Student: The site on this NifU family protein, from an Anaerolineae bacterium, mixes greasy helical side chains with acidic ones, next to glycine-rich loops. How can an antibody cover the nonpolar surface while satisfying the charges and backbone groups around it?

The target is: MNDQTTPIPDLTVEQLVDLISHQIEVSHGGWVEFVEYDGKTLQVRLQGACVGCPMSQYTLAMGIGQTVKQYFPELEFVQAVP

The starting Fv is: VH: EVKLVESGGGLVQPGGSLRLACATSGFTFDYYYDSWVRQPPGKALEWLGFIDSEFFGGTTEYSASVKGRFTISRDNSQSSLYLQMNTLRAEDSATYYCARRVLGKRERSEYWGQGTLVTVSA VL: DIVMTQSPSSLAVSAGEKVTMNCKSSQSLLYINGMPITVAWYQQKPGQSPKLLIYWTSKRASGVPDRFTGSGSGTDFALTISSVQAEDLAVYYCKQDRSPYTFGGGTKLEIK

Predicted starting complex, target first:
Amino acid sequence: MNDQTTPIPDLTVEQLVDLISHQIEVSHGGWVEFVEYDGKTLQVRLQGACVGCPMSQYTLAMGIGQTVKQYFPELEFVQAVP
Amino acid sequence: EVKLVESGGGLVQPGGSLRLACATSGFTFDYYYDSWVRQPPGKALEWLGFIDSEFFGGTTEYSASVKGRFTISRDNSQSSLYLQMNTLRAEDSATYYCARRVLGKRERSEYWGQGTLVTVSA
Amino acid sequence: DIVMTQSPSSLAVSAGEKVTMNCKSSQSLLYINGMPITVAWYQQKPGQSPKLLIYWTSKRASGVPDRFTGSGSGTDFALTISSVQAEDLAVYYCKQDRSPYTFGGGTKLEIK
Repeated sequence: MNDQTTPIPDLTVEQLVDLISHQIEVSHGGWVEFVEYDGKTLQVRLQGACVGCPMSQYTLAMGIGQTVKQYFPELEFVQAVP
Repeated sequence: EVKLVESGGGLVQPGGSLRLACATSGFTFDYYYDSWVRQPPGKALEWLGFIDSEFFGGTTEYSASVKGRFTISRDNSQSSLYLQMNTLRAEDSATYYCARRVLGKRERSEYWGQGTLVTVSA
Repeated sequence: DIVMTQSPSSLAVSAGEKVTMNCKSSQSLLYINGMPITVAWYQQKPGQSPKLLIYWTSKRASGVPDRFTGSGSGTDFALTISSVQAEDLAVYYCKQDRSPYTFGGGTKLEIK
């Protein structure tokens, strides 16, 4: 296992986003699609989650970022794209 | 090449216990959401419960019909999923399936075993 | 518990025809947070275990042909097969996706 910060098996950012998407689905009934990661900015598309409530989408994007940063500390920004 | 195979079914008396196993093979990604589903002969499918990935703490949930009587567990070192069935009743007679969803995939795939028959009869 | 009612209970069509089968919930399907819930669709061919066809109401599972389309919201959901083929002989089940999950009673599709 190639890991300097965690004993958990190697994950790509896309795989980690898909895992987080599962948790969102079970908890809130939405899901998250990975769009792009350039090493500093993660772009995601929020689906099914609170379409009529932009603050919920913002809060979800921030929570996704906090989780991803634990495994990818170079992450600086998360953006929810339409 | 991925496979799930249920075993441990058979004839059991009411009030008895039975442990089903689901042997898994060919899976290369390590995060699973696993379920048990049953189907009485000639009837509809009935979801029984799930066990979530250890990434999320391996939490379980159960249908009201089996909660308190059935227990789902998973042992990844043995590549196996289990259903412990206690206090069996005639209405528990069914074919029992295990099903696995591999997490961290863009397109959802769900894999099912062939089923094992449980008959609860006096 | 949420009851899922499927209709019709059975139907027979000729190969190449379009079919639509329906799944209706006993109540509006919402998650605890107020988001609309989804349904999944499963195919069970004679003598076989179930196979996932559709998840999140309209998304096809891996390897599922594009002739299968899921739709619906609220209490009314549908599976459509745009051009039925002989291998589509099966019972089709809907399942609502809020734990505790519940399946419908099934729709048996026969090919003439």

Tutor: All structures and outcomes here are computed rather than measured, with each mutation's effect inferred from how a model rates the predicted interface. Numbering is sequential along each chain. Binder residues carry HC (heavy chain) or LC (light chain), and unmarked residues are the target's.

Student: What does LC W56F do in CDR-L2?

Tutor: Predicted affinity holds about level, so the start remains the running best. Tryptophan rests against E25 and W31 and hydrogen-bonds to E25. Phenylalanine keeps the packing without the bond, which suggests that the bond is dispensable.

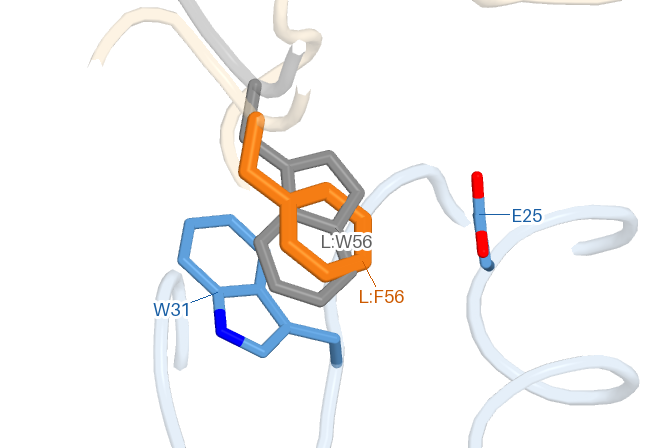
LC W56F beside target E25 and W31, with the old side chain gray, the new one orange and target residues blue. Each close-up shows one of several predicted models, with close polar atoms joined by dashes; the description keeps to bonds found in a majority of the models.

Student: And HC F56Y, in CDR-H2?

Tutor: Predicted affinity decreases sharply. Phenylalanine lies against helical L19, H22 and Q23, whereas the tyrosine variant cannot be placed reliably. The added hydroxyl may lack room or a polar partner.

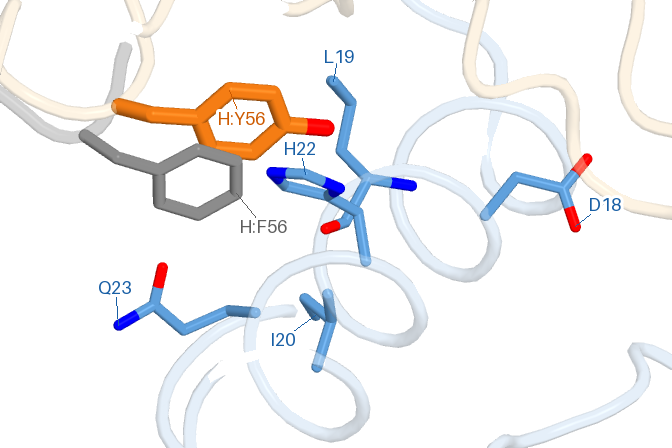
HC F56Y overlaid on the earlier pose, near target L19, H22 and Q23.

Student: What about HC L103I, in CDR-H3?

Tutor: It decreases predicted affinity. Isoleucine keeps leucine's contacts with L19 and H22 and adds D18, but HC F29 loses L11. Branching nearer the backbone may shift the fit.

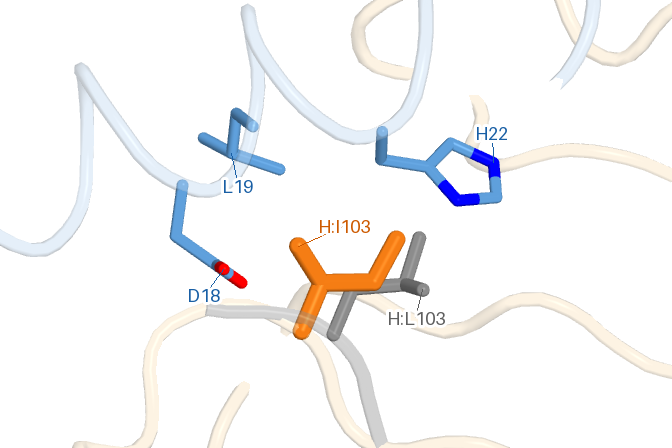
HC L103I with target D18, L19 and H22.

Student: Suppose HC Y31T, HC F55Y and HC L103E come together, one in each heavy loop.

Tutor: A large decrease in predicted affinity follows, with no dependable pose. All three original residues touch L19, with HC Y31 also reaching L11, HC F55 reaching Y71 and HC L103 reaching H22. More polar side chains probably suit this patch poorly, though no single mutation can be blamed.

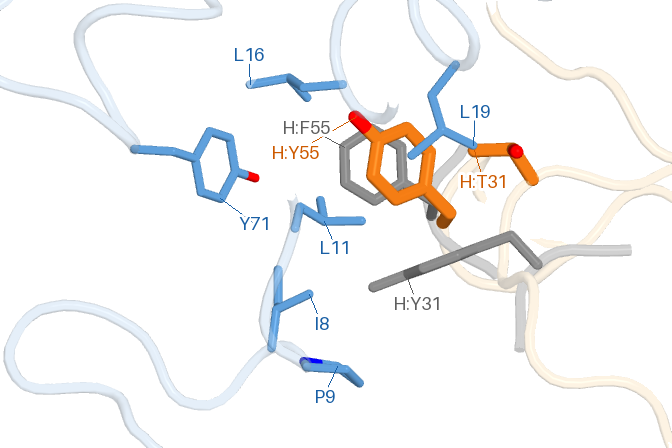
HC F55Y and HC Y31T overlaid on the earlier pose, near target L11, L19 and Y71.

Student: How about HC Y31F with HC R101E?

Tutor: Predicted affinity decreases steeply. HC Y31 covers L11 and L19, and HC R101 in CDR-H3 forms a salt bridge with E25; the variant's placement is uncertain. Repulsion between glutamates is plausible, but the lost tyrosine hydroxyl could also matter.

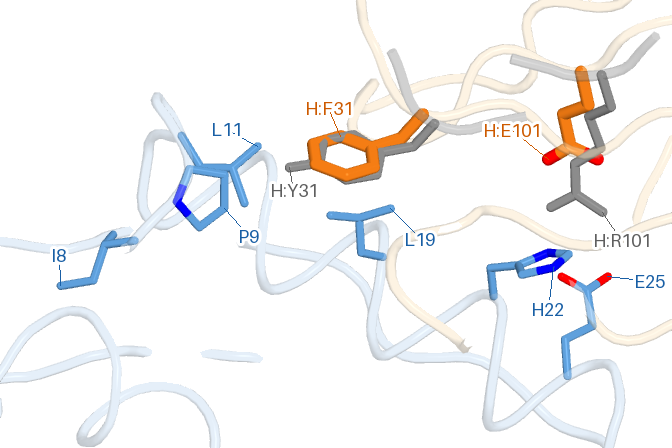
HC Y31F and HC R101E with target L11, L19, H22 and E25.

Student: What happens with HC F29I, in CDR-H1?

Tutor: Predicted affinity barely moves, and the start is still the running best. Phenylalanine touches L11 and Q15, while isoleucine makes no lasting contact, so that packing seems to contribute little.

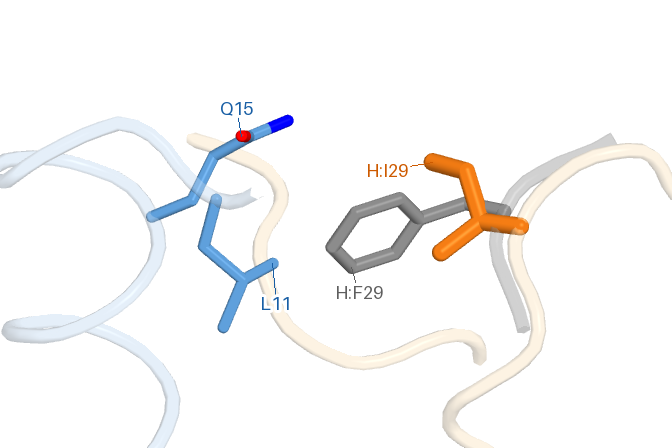
HC F29I near target L11 and Q15.

Student: And LC D97N, in CDR-L3?

Tutor: Predicted affinity increases, making this the running best. Neither residue touches the target consistently, and LC Y31 loses its contact with G29, so contacts don't explain the gain. Removing a negative charge might help against an acidic target.

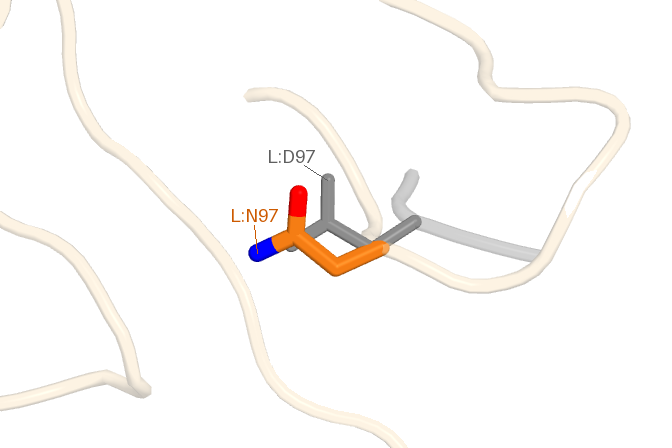
LC D97N, with no target residue close enough to draw.

Student: From there, what do HC K105Y and LC W56I do?

Tutor: Together they decrease predicted affinity. HC position 105, in CDR-H3, keeps its backbone hydrogen bond to D18. Isoleucine at LC position 56 still touches W31 but loses both packing and bonding with E25. Since phenylalanine is tolerated there, a ring may matter, although this step doesn't isolate it.

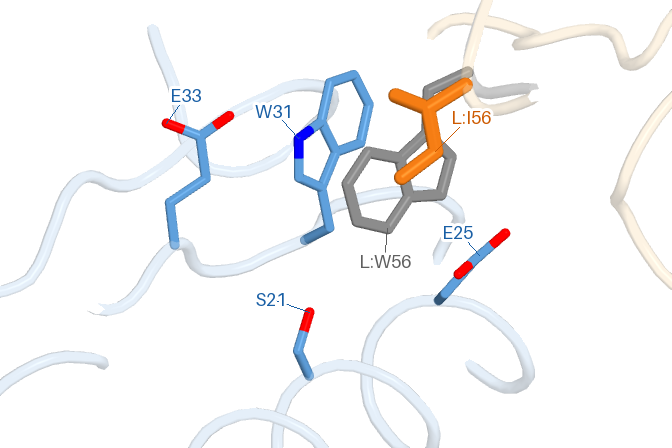
LC W56I with target E25, W31 and E33.

Student: What of HC Y31R and HC F55Y, with LC M35L in CDR-L1?

Tutor: Predicted affinity decreases greatly, and no reliable pose emerges. In the running best, the two heavy-chain rings sit on the L19 patch, while LC M35 lies along H28, G29, G30 and A49. Added charge and polarity beside L19 may be costly, but the three effects can't be separated.

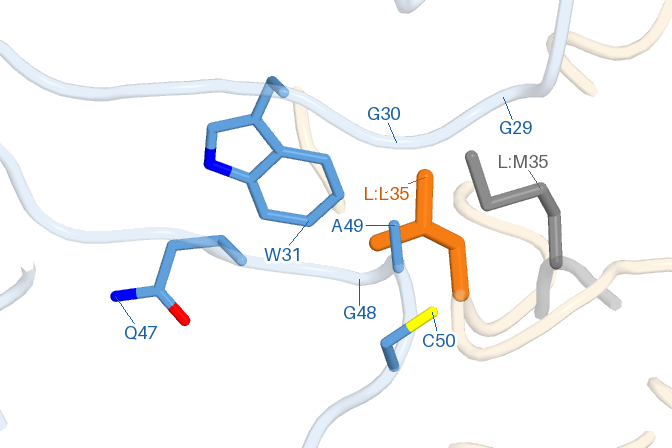
LC M35L overlaid on the earlier pose, near target G29, G30 and A49.

Student: And HC R101H alone?

Tutor: The result is a large decrease in predicted affinity. Arginine hydrogen-bonds to H22 in the running best, and the histidine variant has no trustworthy placement. Histidine is shorter and mostly neutral, so a need for reach or positive charge would fit both this and the glutamate variant.

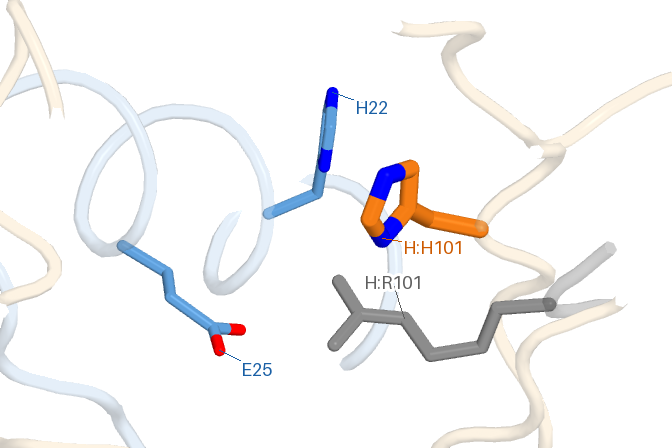
HC R101H with target H22 and E25.

Student: What comes of LC P36E in CDR-L1 with LC R98K in CDR-L3?

Tutor: The pair increases predicted affinity and joins the running best. Glutamate keeps proline's contact with G48 and adds backbone-to-backbone hydrogen bonds with G30 and G48. Lysine grazes V26, S27 and H28, where arginine has no stable contact. LC G34 also bonds to the backbone of C50, LC Y31 reaches C50 and LC M35 reaches L60. Against that, HC G104 and HC K105 lose their bonds to D18, and LC K59 its salt bridge with E33.

Replacing proline frees a backbone NH and may let the loop pair with the target's loops, though the lysine could share the credit.

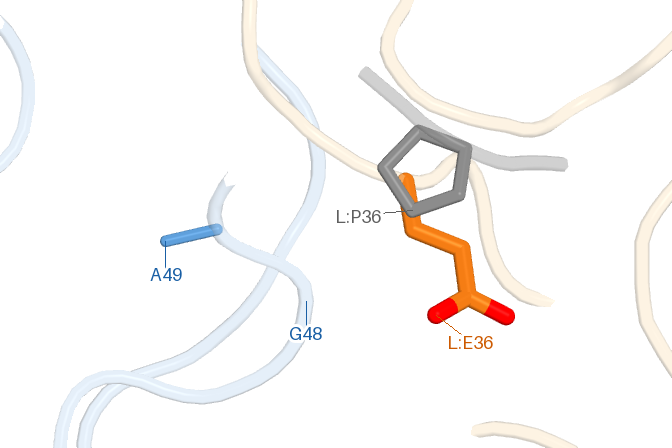
LC P36E beside target G48 and A49.

Student: How do HC Y33F, LC M35F and LC T38S fare, in CDR-H1 and CDR-L1?

Tutor: Predicted affinity increases, and all three are carried forward. HC position 33 stays against H22, and LC position 38 against W31. LC F35 keeps methionine's contacts with H28, G29, A49 and L60, but not G30. Elsewhere, HC R101 gains a salt bridge with D18, HC G104 regains its bond to D18 and LC E36 meets W31, while HC F55 leaves L16. A flat ring may suit the glycine-rich surface, but the gain belongs to the set.

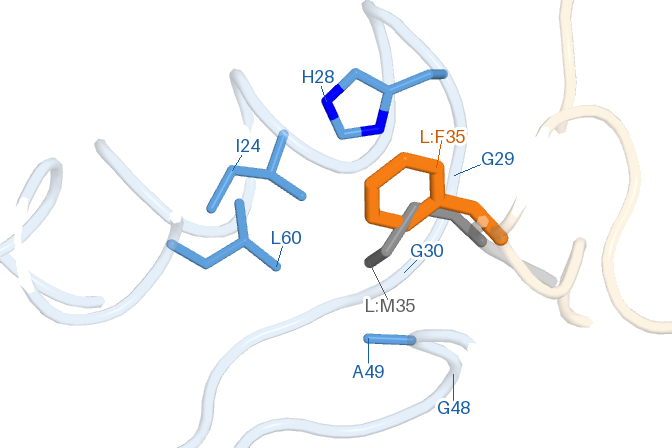
LC M35F among target H28, G29, A49 and L60.

Student: What does HC L103M do?

Tutor: Predicted affinity decreases. Methionine touches L19 and H22 just as leucine does, and LC K98 loses a hydrogen bond to the backbone of V26. The contacts explain little; ordering a more flexible side chain may carry a cost.

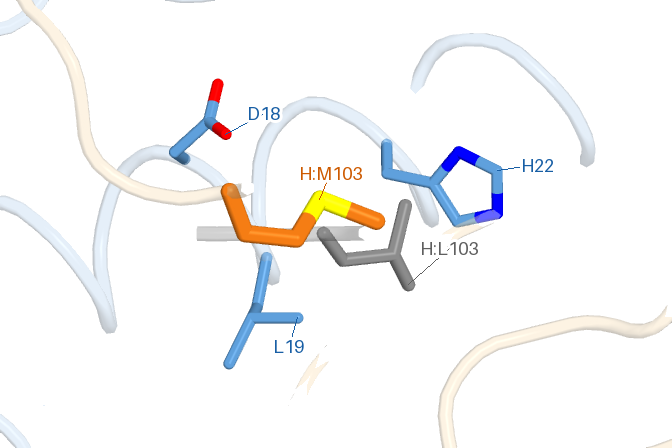
HC L103M with target D18, L19 and H22.

Student: And LC F35Y?

Tutor: Predicted affinity is essentially unchanged, so phenylalanine stays. Tyrosine keeps the same partners and adds G30. The bond from LC K98 to V26 disappears here too, suggesting it is not critical.

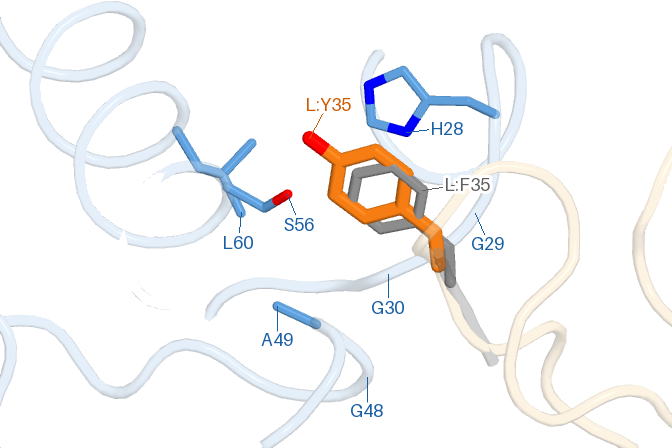
LC F35Y among target H28, G29, G30, A49 and L60.

Student: What about HC Y31R, HC G104Y and LC F35L together?

Tutor: This step decreases predicted affinity. Arginine keeps L19 but gives up tyrosine's contacts with P9 and L11. HC position 104 trades its backbone bond to D18 for packing against Q15, and leucine keeps G29 and A49 but loses H28 and L60. LC E36 also leaves W31, and LC K98 loses its bond to V26. Thinner coverage of both patches may be responsible.

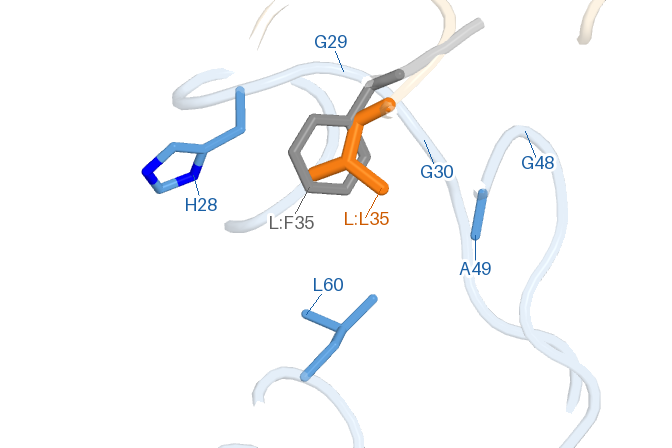
LC F35L among target H28, G29, A49 and L60.

Student: And HC F33Y with HC L103F?

Tutor: Predicted affinity stays about the same, and neither is kept. The restored tyrosine still meets H22, while phenylalanine keeps L19 and H22 and adds D18. HC R106 gains contacts with F34 and V35, HC R108 loses its salt bridge with E25, and LC Y31 moves from A49 and C50 to H28. These changes may offset one another.

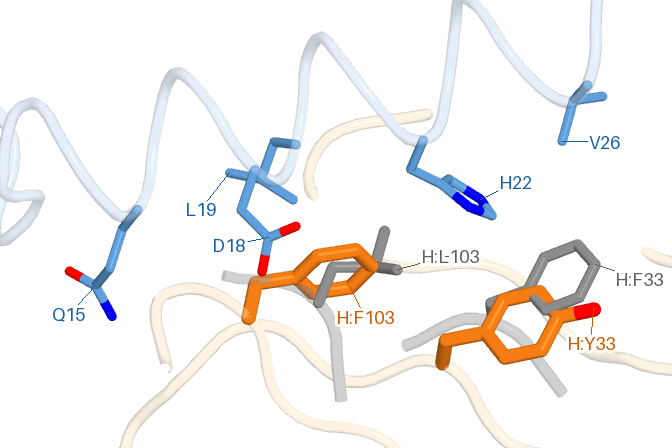
HC L103F and HC F33Y with target D18, L19 and H22.

Student: Which design is best overall?

Tutor: The one carrying HC Y33F, LC M35F, LC P36E, LC T38S, LC D97N and LC R98K. Its predicted affinity is far above the start's, with moderate confidence in the modelled interface.

Its sequence is: VH: EVKLVESGGGLVQPGGSLRLACATSGFTFDYYFDSWVRQPPGKALEWLGFIDSEFFGGTTEYSASVKGRFTISRDNSQSSLYLQMNTLRAEDSATYYCARRVLGKRERSEYWGQGTLVTVSA VL: DIVMTQSPSSLAVSAGEKVTMNCKSSQSLLYINGFEISVAWYQQKPGQSPKLLIYWTSKRASGVPDRFTGSGSGTDFALTISSVQAEDLAVYYCKQNKSPYTFGGGTKLEIK

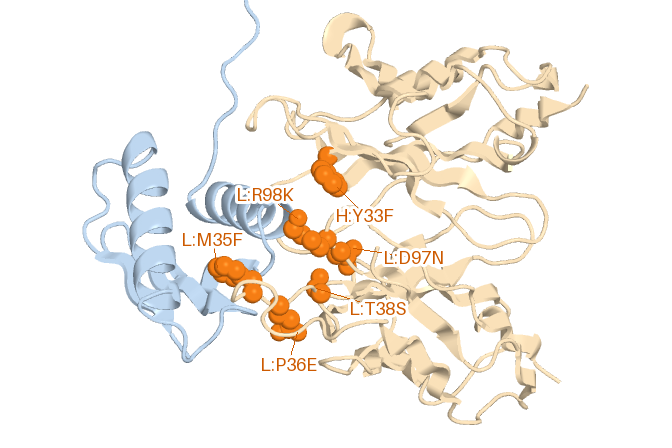
The final complex, with the target pale blue, the binder pale orange and side chains that differ from the start as orange spheres.

Student: So what does this target want from a binder?

Tutor: Around L19 and H22, the predictions favor aromatic and nonpolar cover from HC Y31, HC F33, HC F55, HC F56 and HC L103. Beside that, they favor arginine at HC position 101, within reach of acidic D18 or E25. HC R106 and HC R108 also pair with E14 and E25, though neither is tested by mutation.

On the light chain, they favor a ring at LC position 35 against G29, A49 and L60, and another at LC position 56 against E25 and W31. A backbone free to hydrogen-bond at LC position 36 also looks useful, but these readings rest partly on combined mutations. Asparagine is preferred to aspartate at LC position 97.

The predictions disfavor tyrosine at HC position 56, histidine at HC position 101, isoleucine or methionine at HC position 103, and combinations that put charged side chains on the L19 patch or an acid opposite E25.